Design review of a minibinder against an Amnibacterium HAD family hydrolase

The target, a hydroxymethylpyrimidine pyrophosphatase-like HAD family hydrolase or one domain of it: MTMTGPGRTLYVSDLDDTLLGADGELSGTARSTLTRLLAEGTQFTVATARSPLTTRRALGDLPLSLPFVAYSGATAVHPDGAEPLWWEHFDARALKPLVGAALAAGVTPLVFWLDGAEDRISWVRGAETSGVDTFLESRQGDPRLAPVDGWDEVDHDTGFFVSIRGEYPVVRRLSRMIRAISWGTGCSLALAGTRESGVGVLDVTAAGATKGSGVRRLAEDHGFTRIVAFGDGANDLPLFAEADESYATAGASDEVKAAATAVLDDREDAVVHFLAEQAARAEV

The starting binder, 94 residues long: SLLHEATALIAFYAYKAIVALEDKLESLAENEGVPKEELDKIASKEADKILEEYRDKIIEMVKEHLGIKDEKEAERVAERIIKLAKKAMLKYLQ

Modelled complex:
């Protein structure tokens, strides 16, 4: 911390349904505009529930120089694939209750853990439920996939993320139960889905591991004094809470919009458009 | 520790009790206007009944899953699992 003048501002966007288009891609216009803004000195990164691998694929050759927050704050990594800056893993006591709760609901959980330096995704072989099958359909050839014959094959000391996927009413009930039960370990929960969609995804990280905590840590480590955040979902609320200004997408729920400083214009590439407008104002 | 190993069973039977009881309590509150203090008493009594129906199965799981061969010790552990599952279920319903 060497200067007390106007703070250095970090811009942080959620990836899916915020920075990326509906097709899960960064548009050509957004890519060219961001590339220019980054070259002009805009301090920008992303915070996402995605793994580092799939985040790098989505960003492609975008010239990010800052680390990004992955696995909803369980880790932060450099765009070039260097060693992670940190891992936030569960207390070893948390994993068995999470698995037990999911199994009681008839849902096979996906458990993410570290095998040395490698992140692995495990489930019990032959016990797949529909949520696991759907997860696997999009991840053929993913080197992280490591099905097991029993949970003793997972190193419980290194678990950092659990995904529980199934029918929305079942997954919502699990979320409420896990929040209500305190076994001294605590967890951070992010529920996606609606009654209307019928599909639920419950992602679980270590207590205090959120997009918000990850971005705050990143900002502190790199000397940023101000955070401006963009998001669309309930899992972005912790990010908004750590930001000095926050912007919800036009498609966000009323809850998310109410928590934000303001709502972005209803347009394609709204985040990138906002960043370009901010850069133009600073030049005047 | 033994309690650490039992936490999966606690979560499992807490969830079973929640599923068995949640709709009934919701109906009593919404359709019959039962006040919260009375709902809490009903929930506590019904949880005891539901979890007692699982008692023998819980003892079996303690012996098989936790490797406790002594019958009295398995019963003692099962009783603790039932108490903790009830506590978890009642906390959920608040």
């Amino acid at each position: 911390m060497t200067m007390t003048g106007p703070g250095r501002t970090l811009y942080v966007s959620d990836l899916d349904d915020t920075l990326l288009g509906a097709d899960g891609e960064l548009s050509g216009t957004a890519r060219s505009t961001l590339t220019r803004l980054l070259a002009e000195g805009t301090q920008f990164t992303v915070a996402t529930a995605r793994s580092p691998l799939t985040t790098r694929r989505a960003l492609g050759d975008l010239p990010l120089s800052l680390p990004f927050v992955a696995y909803s704050g369980a880790t932060a990594v450099h765009p070039d694939g260097a060693e992670p800056l940190w891992w936030e893993h569960f207390d070893a006591r948390a994993l068995k209750p999470l698995v037990g709760a999911a199994l009681a609901a008839g849902v096979t959980p996906l458990v993410f853990w570290l095998d040395g330096a490698e992140d692995r995704i495990s489930w019990v072989r032959g016990a797949e439920t529909s949520g696991v099958d759907t997860f696997l359909e999009s991840r053929q050839g993913d080197p992280r996939l490591a099905p097991v014959d029993g949970w003793d094959e997972v190193d419980h000391d290194t678990g950092f993320f659990v995904s529980i996927r199934g029918e929305y009413p079942v997954v919502r009930r699990l979320s409420r139960m896990i929040r209500a039960i305190s076994w001294g370990t605590g967890c951070s929960l992010a529920l996606a889905g609606t009654r209307e969609s019928g599909v639920g995804v419950l992602d679980v990280t270590a207590a205090g591991a959120t997009k918000g905590s990850g971005v705050r840590r990143l900002a502190e480590d790199h000397g940023f004094t101000r955070i401006v955040a963009f998001g669309d979902g309930a899992n972005d609320l912790p990010l908004f809470a750590e930001a000095d200004e926050s912007y919800a997408t036009a498609g966000a729920s009323d809850e998310v919009k109410a928590a934000a400083t303001a709502v972005l214009d209803d347009r394609e590439d709204a985040v990138v458009h906002f960043l370009a407008e901010q850069a133009a104002r600073a030049e005047v | 520790s033994l309690l650490h190993e039992a936490t999966a069973l606690i979560a499992f039977y807490a969830y079973k009790a929640i599923v068995a009881l949640e709709d009934k309590l919701e109906s009593l509150a919404e359709n019959e206007g039962v006040p919260k203090e009375e709902l809490d008493k009903i929930a506590s009594k019904e949880a005891d009944k539901i979890l007692e129906e699982y008692r023998d199965k819980i003892i079996e799981m303690v012996k098989e899953h936790l490797g406790i061969k002594d019958e009295k010790e398995a019963e003692r552990v099962a009783e603790r699992i039932i108490k903790l599952a009830k506590k978890a279920m009642l906390k959920y319903l608040q």

The site lay on two helical stretches of the target, A92 to A105 and R173 to I181, plus the loop residue W183. It mixed small and hydrophobic residues with basic ones such as R93, K96, R173 and R176. All structures were computed, and every binding outcome came from a prediction, not a measurement.

Each round mutated the template, meaning the best binder so far. The first template was the starting design, which the model could not place confidently on the target.

There was reason to expect that A11Y+Y92F, in round 1, made binding neither stronger nor weaker. It added an aromatic ring to the binder's first helix and removed a hydroxyl from its third. The placement remained uncertain, and the template was kept.

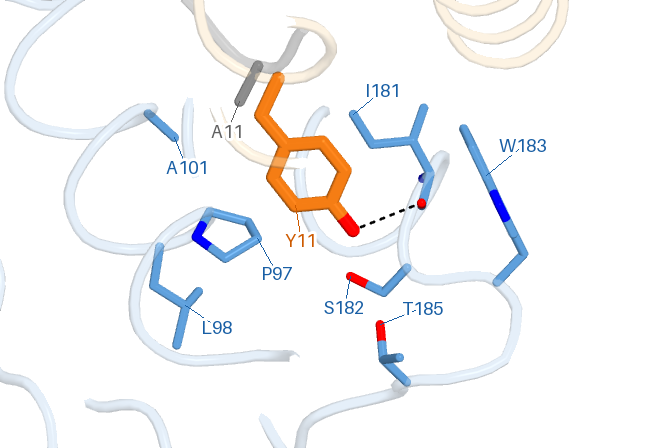
A11Y near target P97, A101 and W183, with the old side chain gray, the new one orange and target residues blue. The close-ups each come from a single predicted structure, whose polar contacts are dashed; the discussion ignores those that don't recur across predictions.

After K16F+Y92E, in round 2, the binder showed a predicted loss in affinity. The first helix traded a charge for a ring and the third did the reverse, but there were no dependable contacts to explain the loss.

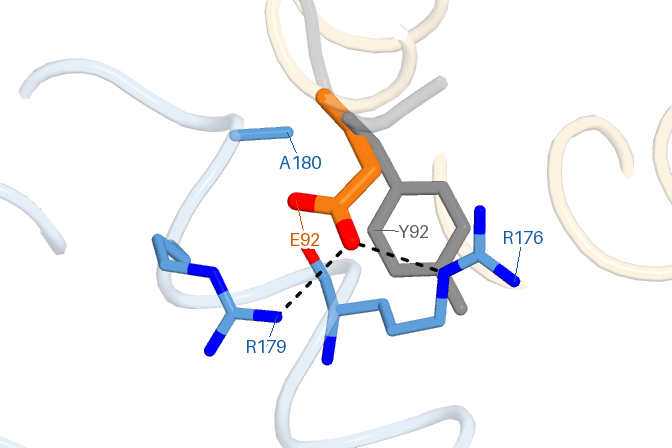
Y92E near target R176, R179 and A180, with the old binder laid onto the new pose.

Round 3 tried F12L+I18E+E22Q, and modelled binding dropped. These mutations shrank a hydrophobic side chain and moved a negative charge along the first helix, without settling the binder on the target.

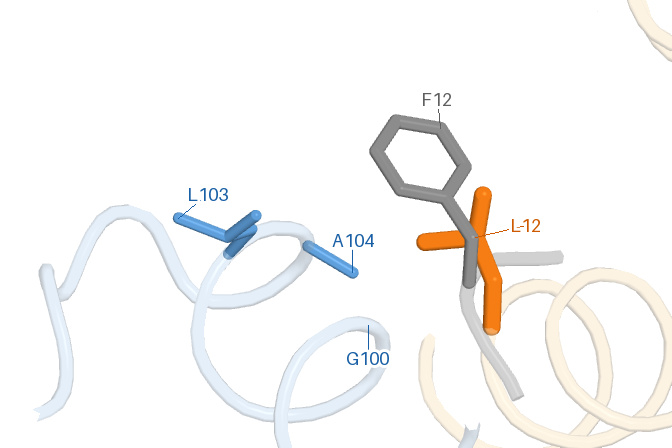
F12L near target G100, L103 and A104.

The Y15L+K91E variant of round 4 looked like a worse binder than the template in the prediction. It removed a ring from the first helix and reversed a charge on the third. The docking was too uncertain to show which mattered.

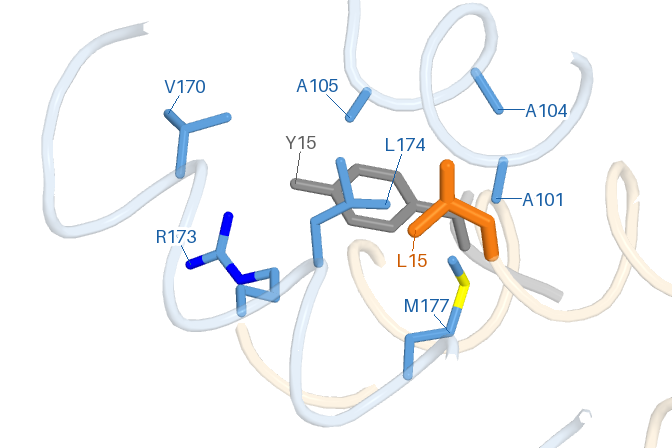
Y15L near target A104, L174 and M177.

In round 5, E22D+Y92N was expected to weaken binding. The binder's acid became shorter and its tyrosine became a small amide, again without a reliable pose.

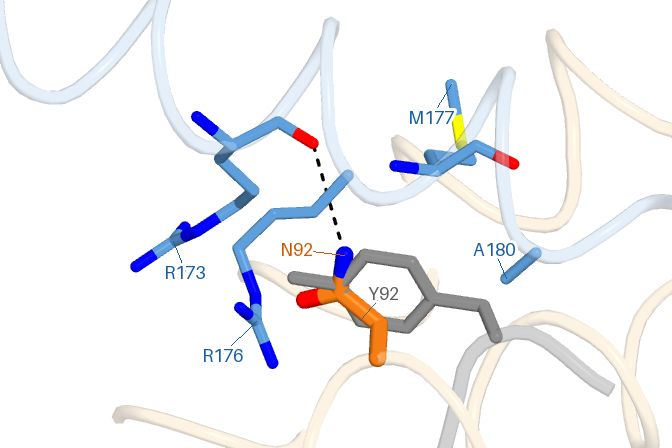
Y92N near target R176, M177 and A180.

With H4K+A8E+K16F, in round 6, computed affinity fell. This rearrangement of the first helix's charges gave no trustworthy contacts either, so the starting design remained the template.

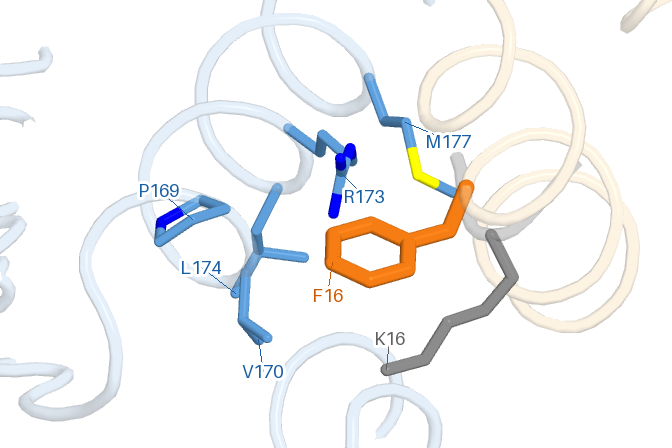
K16F near target V170, R173 and L174, with the old binder laid onto the new pose.

Round 7 tried T7G+R80Q, and modelled binding rose sharply. The binder now had a credible pose, with G7 of its first helix grazing target K96 and P97, while Q80 on its third helix made no lasting contact. Removing threonine's branched side chain plausibly let the helices approach more closely, although the two mutations were not tested apart. Both entered the template.

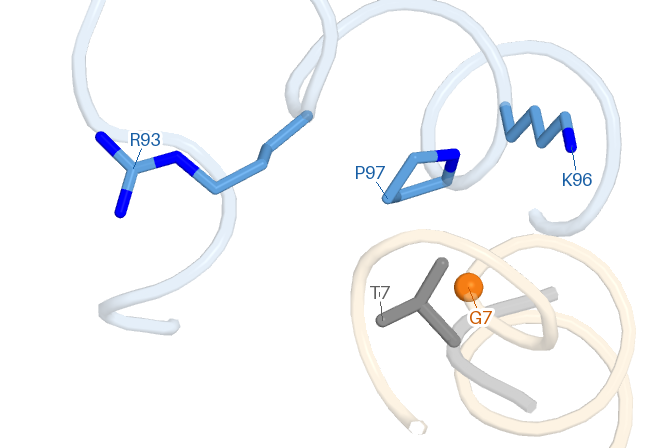
T7G near target R93, K96 and P97.

The G7Y+A8Q+Y15W variant of round 8 was predicted to bind far worse than the template. Binder G7 had sat beside target P97, binder A8 against target K96, and binder Y15 among target A104, A105, L174 and M177. All three grew and the pose became unreliable, which suggested too little room for at least one of them.

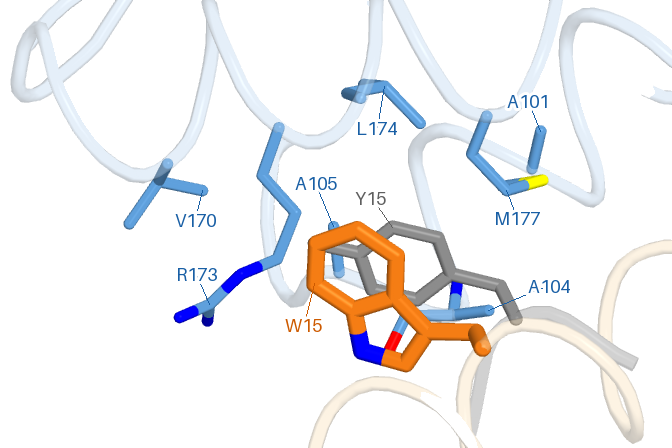
Y15W near target A104, A105, L174 and M177.

In round 9, E5T+A14F+Y92E was expected to make binding much weaker. Binder Y92 had hydrogen-bonded to target R176 and lain against it, M177 and A180. Glutamate might complement an arginine, but it lacks the ring's broad packing surface. Binder E5 had only brushed target K96 and binder A14 had no stable contact, yet either mutation could have contributed. No dependable pose remained.

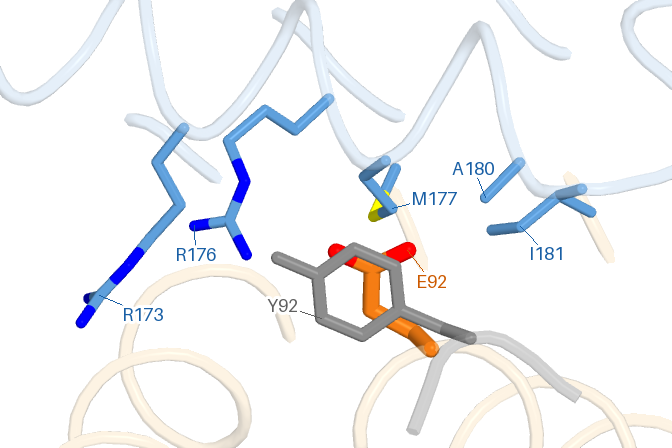
Y92E near target R176, M177 and A180, with the variant laid onto the earlier design's pose.

After I10F+Y15F+K16Y, in round 10, predicted affinity fell steeply. Binder I10 had rested on target W183, and binder K16 had hydrogen-bonded to the backbone of target A104. New rings at those positions may have fitted poorly, while binder Y15 lost its hydroxyl. With the pose now uncertain, the effects could not be separated.

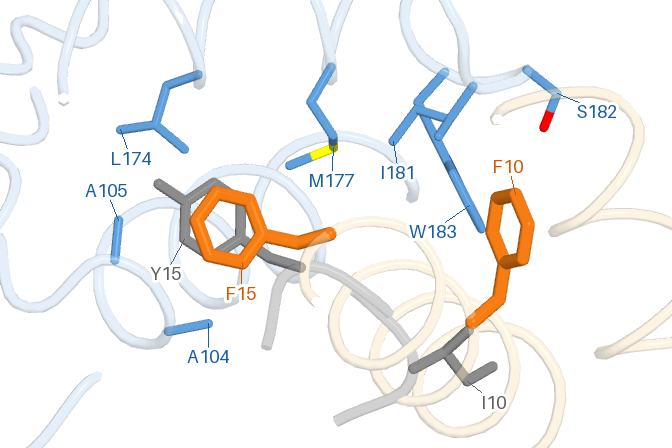
Y15F and I10F near target A104, L174, M177 and W183.

Round 11 tried I81A+A85I, and computed binding rose greatly. Neither third-helix position had held a steady target contact before, and afterwards I85 merely brushed target W183. The larger changes were elsewhere. The backbone of binder L84 gained a hydrogen bond to target W183, and binder L3 met target R93. Binder A11 shifted from target W183 to G100, which binder F12 left. Moving a bulky side chain one helical turn may have repacked the binder and reseated it. The pair was carried forward.

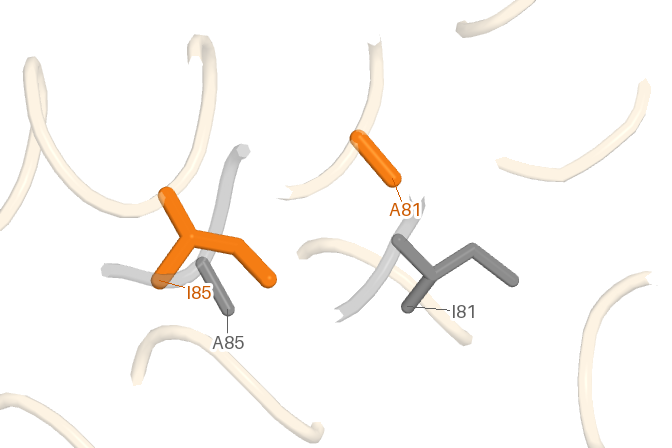
A85I and I81A, with no target residue close enough to be drawn.

The H4L+A11G+K87E variant of round 12 looked like a better binder than the template in the model. Binder L4 kept histidine's contact with target R93 and its backbone hydrogen bond to target K96, and also reached target A92. Binder G11 only skimmed target P97, G100 and A101, where alanine had packed on the first two. Binder E87, like the lysine before it, hardly met target W183.

Elsewhere, binder F12 regained target G100, Y15 reached target A101, and Y92 made its hydrogen bond to target R176. Binder A8 lost target K96, and binder K16 lost target A104. Glycine may have let the first helix settle closer, but no mutation was isolated. All three joined the template.

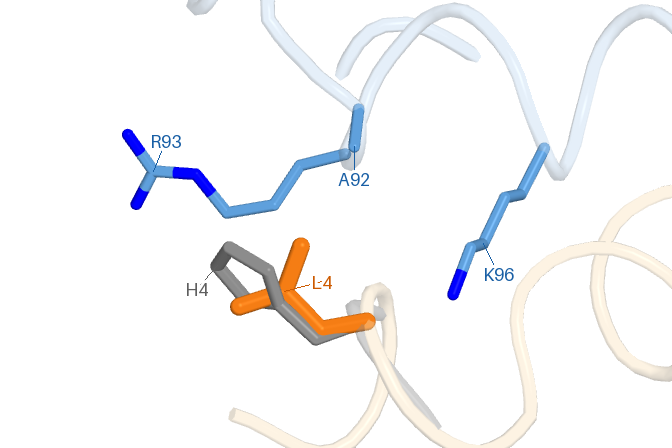
H4L near target A92, R93 and K96.

In round 13, L3E+I85Q was expected to weaken binding greatly. Binder L3 had packed against target R93 and W183, and binder I85 had lightly touched W183. Neither polar replacement held a contact, and binder L4 lost its hold on target A92, R93 and K96. Target R93 apparently served better as a packing surface than as a partner for this acid.

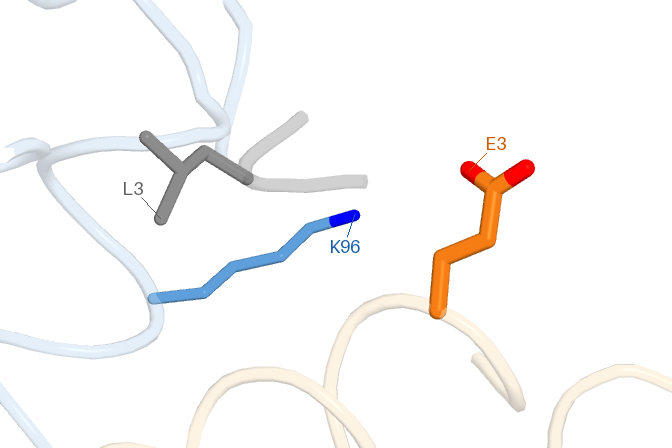
L3E near target K96, with the old binder laid onto the new pose.

With F12M+A88L, in round 14, the binder showed a large predicted loss in affinity. Binder F12 had covered target G100, L103 and A104, whereas methionine reached only A104. On the third helix, L88 kept target W183 but exchanged A180 for I181, and the backbone hydrogen bond from binder L84 to W183 disappeared. The flat ring probably suited its shallow patch better, and leucine may have propped the third helix away.

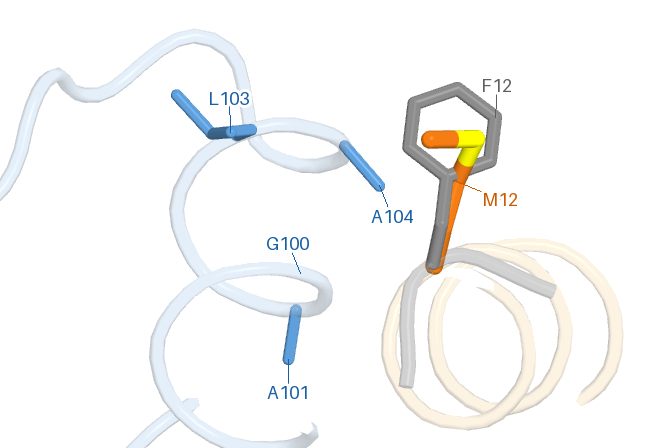
F12M near target G100, L103 and A104.

Round 15 tried F12L+A14P+E22S, and modelled binding dropped sharply, leaving no reliable pose. The binder gave up the F12 ring and the salt bridges from E22 to target R173 and R176. Proline, placed where binder A14 had grazed target I181, could also have distorted the first helix.

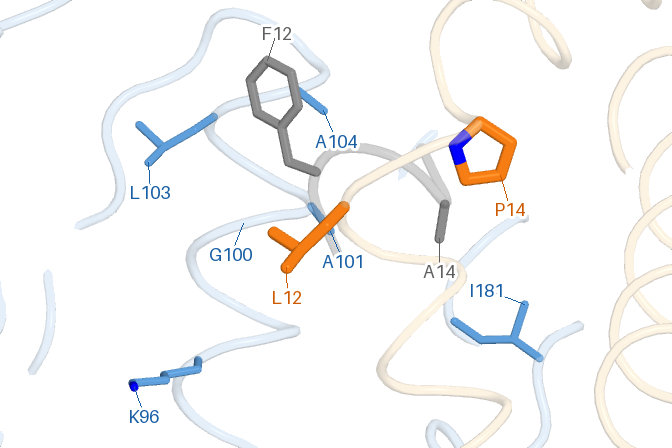
F12L and A14P near target G100, L103, A104 and I181.

The L4M+G7L+A14K variant of round 16 was predicted to be far worse than the template and could not be docked with confidence. Methionine replaced the binder leucine lying on target A92 and R93. Long side chains also replaced binder G7, beside target K96 and P97, and binder A14, beside target I181. Crowding was a plausible cause.

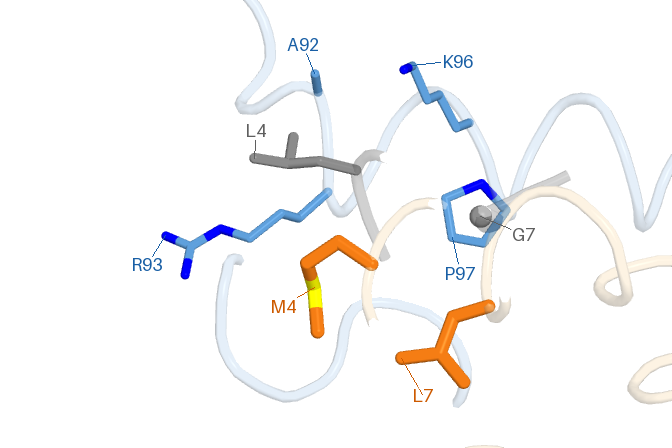
L4M and G7L near target A92, R93, K96 and P97, with the variant laid onto the earlier design's pose.

In round 17, L4H+G7T+E26Q was expected to make binding much weaker. Binder H4 still touched target A92 and R93 but lacked the backbone hydrogen bond to K96. Binder T7 pressed on target P97, binder L3 lost target R93 and W183, and binder position 26 had no steady contact either way. Histidine had supported that hydrogen bond in an earlier template, so threonine acting as a spacer seemed the likelier cause.

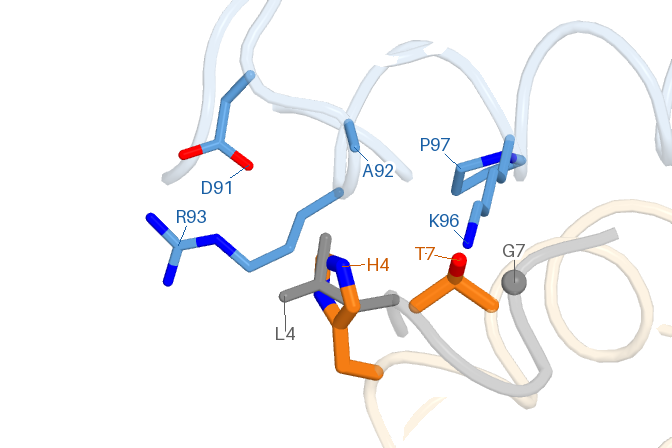
L4H and G7T near target A92, R93, K96 and P97.

The best design was therefore the round 12 template, carrying H4L+T7G+A11G+R80Q+I81A+A85I+K87E. It had a confidently modelled interface and was predicted to bind far better than the start.

Its sequence: SLLLEAGALIGFYAYKAIVALEDKLESLAENEGVPKEELDKIASKEADKILEEYRDKIIEMVKEHLGIKDEKEAERVAEQAIKLIKEAMLKYLQ

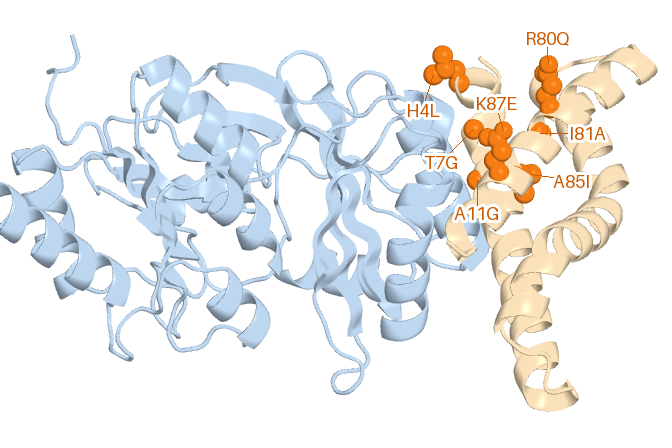
The final complex, with the target pale blue, the binder pale orange and side chains that differ from the start as orange spheres.

Against this target, the predictions favored a close-lying first helix with hydrophobic contacts along its length. Binder L3 and L4 covered target R93, binder I10 met target W183, and binder F12 spanned target G100, L103 and A104. Binder Y15 bridged the two target helices, from A101, A104 and A105 to L174 and M177. Beyond it, binder I18 and V19 rested on target M177 and R173, respectively, and the acid E22 paired with target R173 and R176. Between these contacts, glycine was preferred at binder positions 7 and 11, facing target P97 and G100.

On the third helix, the predictions favored L84 and a small A88 against target W183, K91 on target A180, and Y92 packing and hydrogen-bonding with target R176. Small at 81 and hydrophobic at 85 was the preferred pairing. They disfavored variants with bulk at binder positions 7, 14 or 88, polar residues at 3 and 85, proline in the first helix, or replacements for F12, Y15 or E22. Most replacements for Y92 also fared poorly. Every round combined mutations, so each single-position preference remains an inference.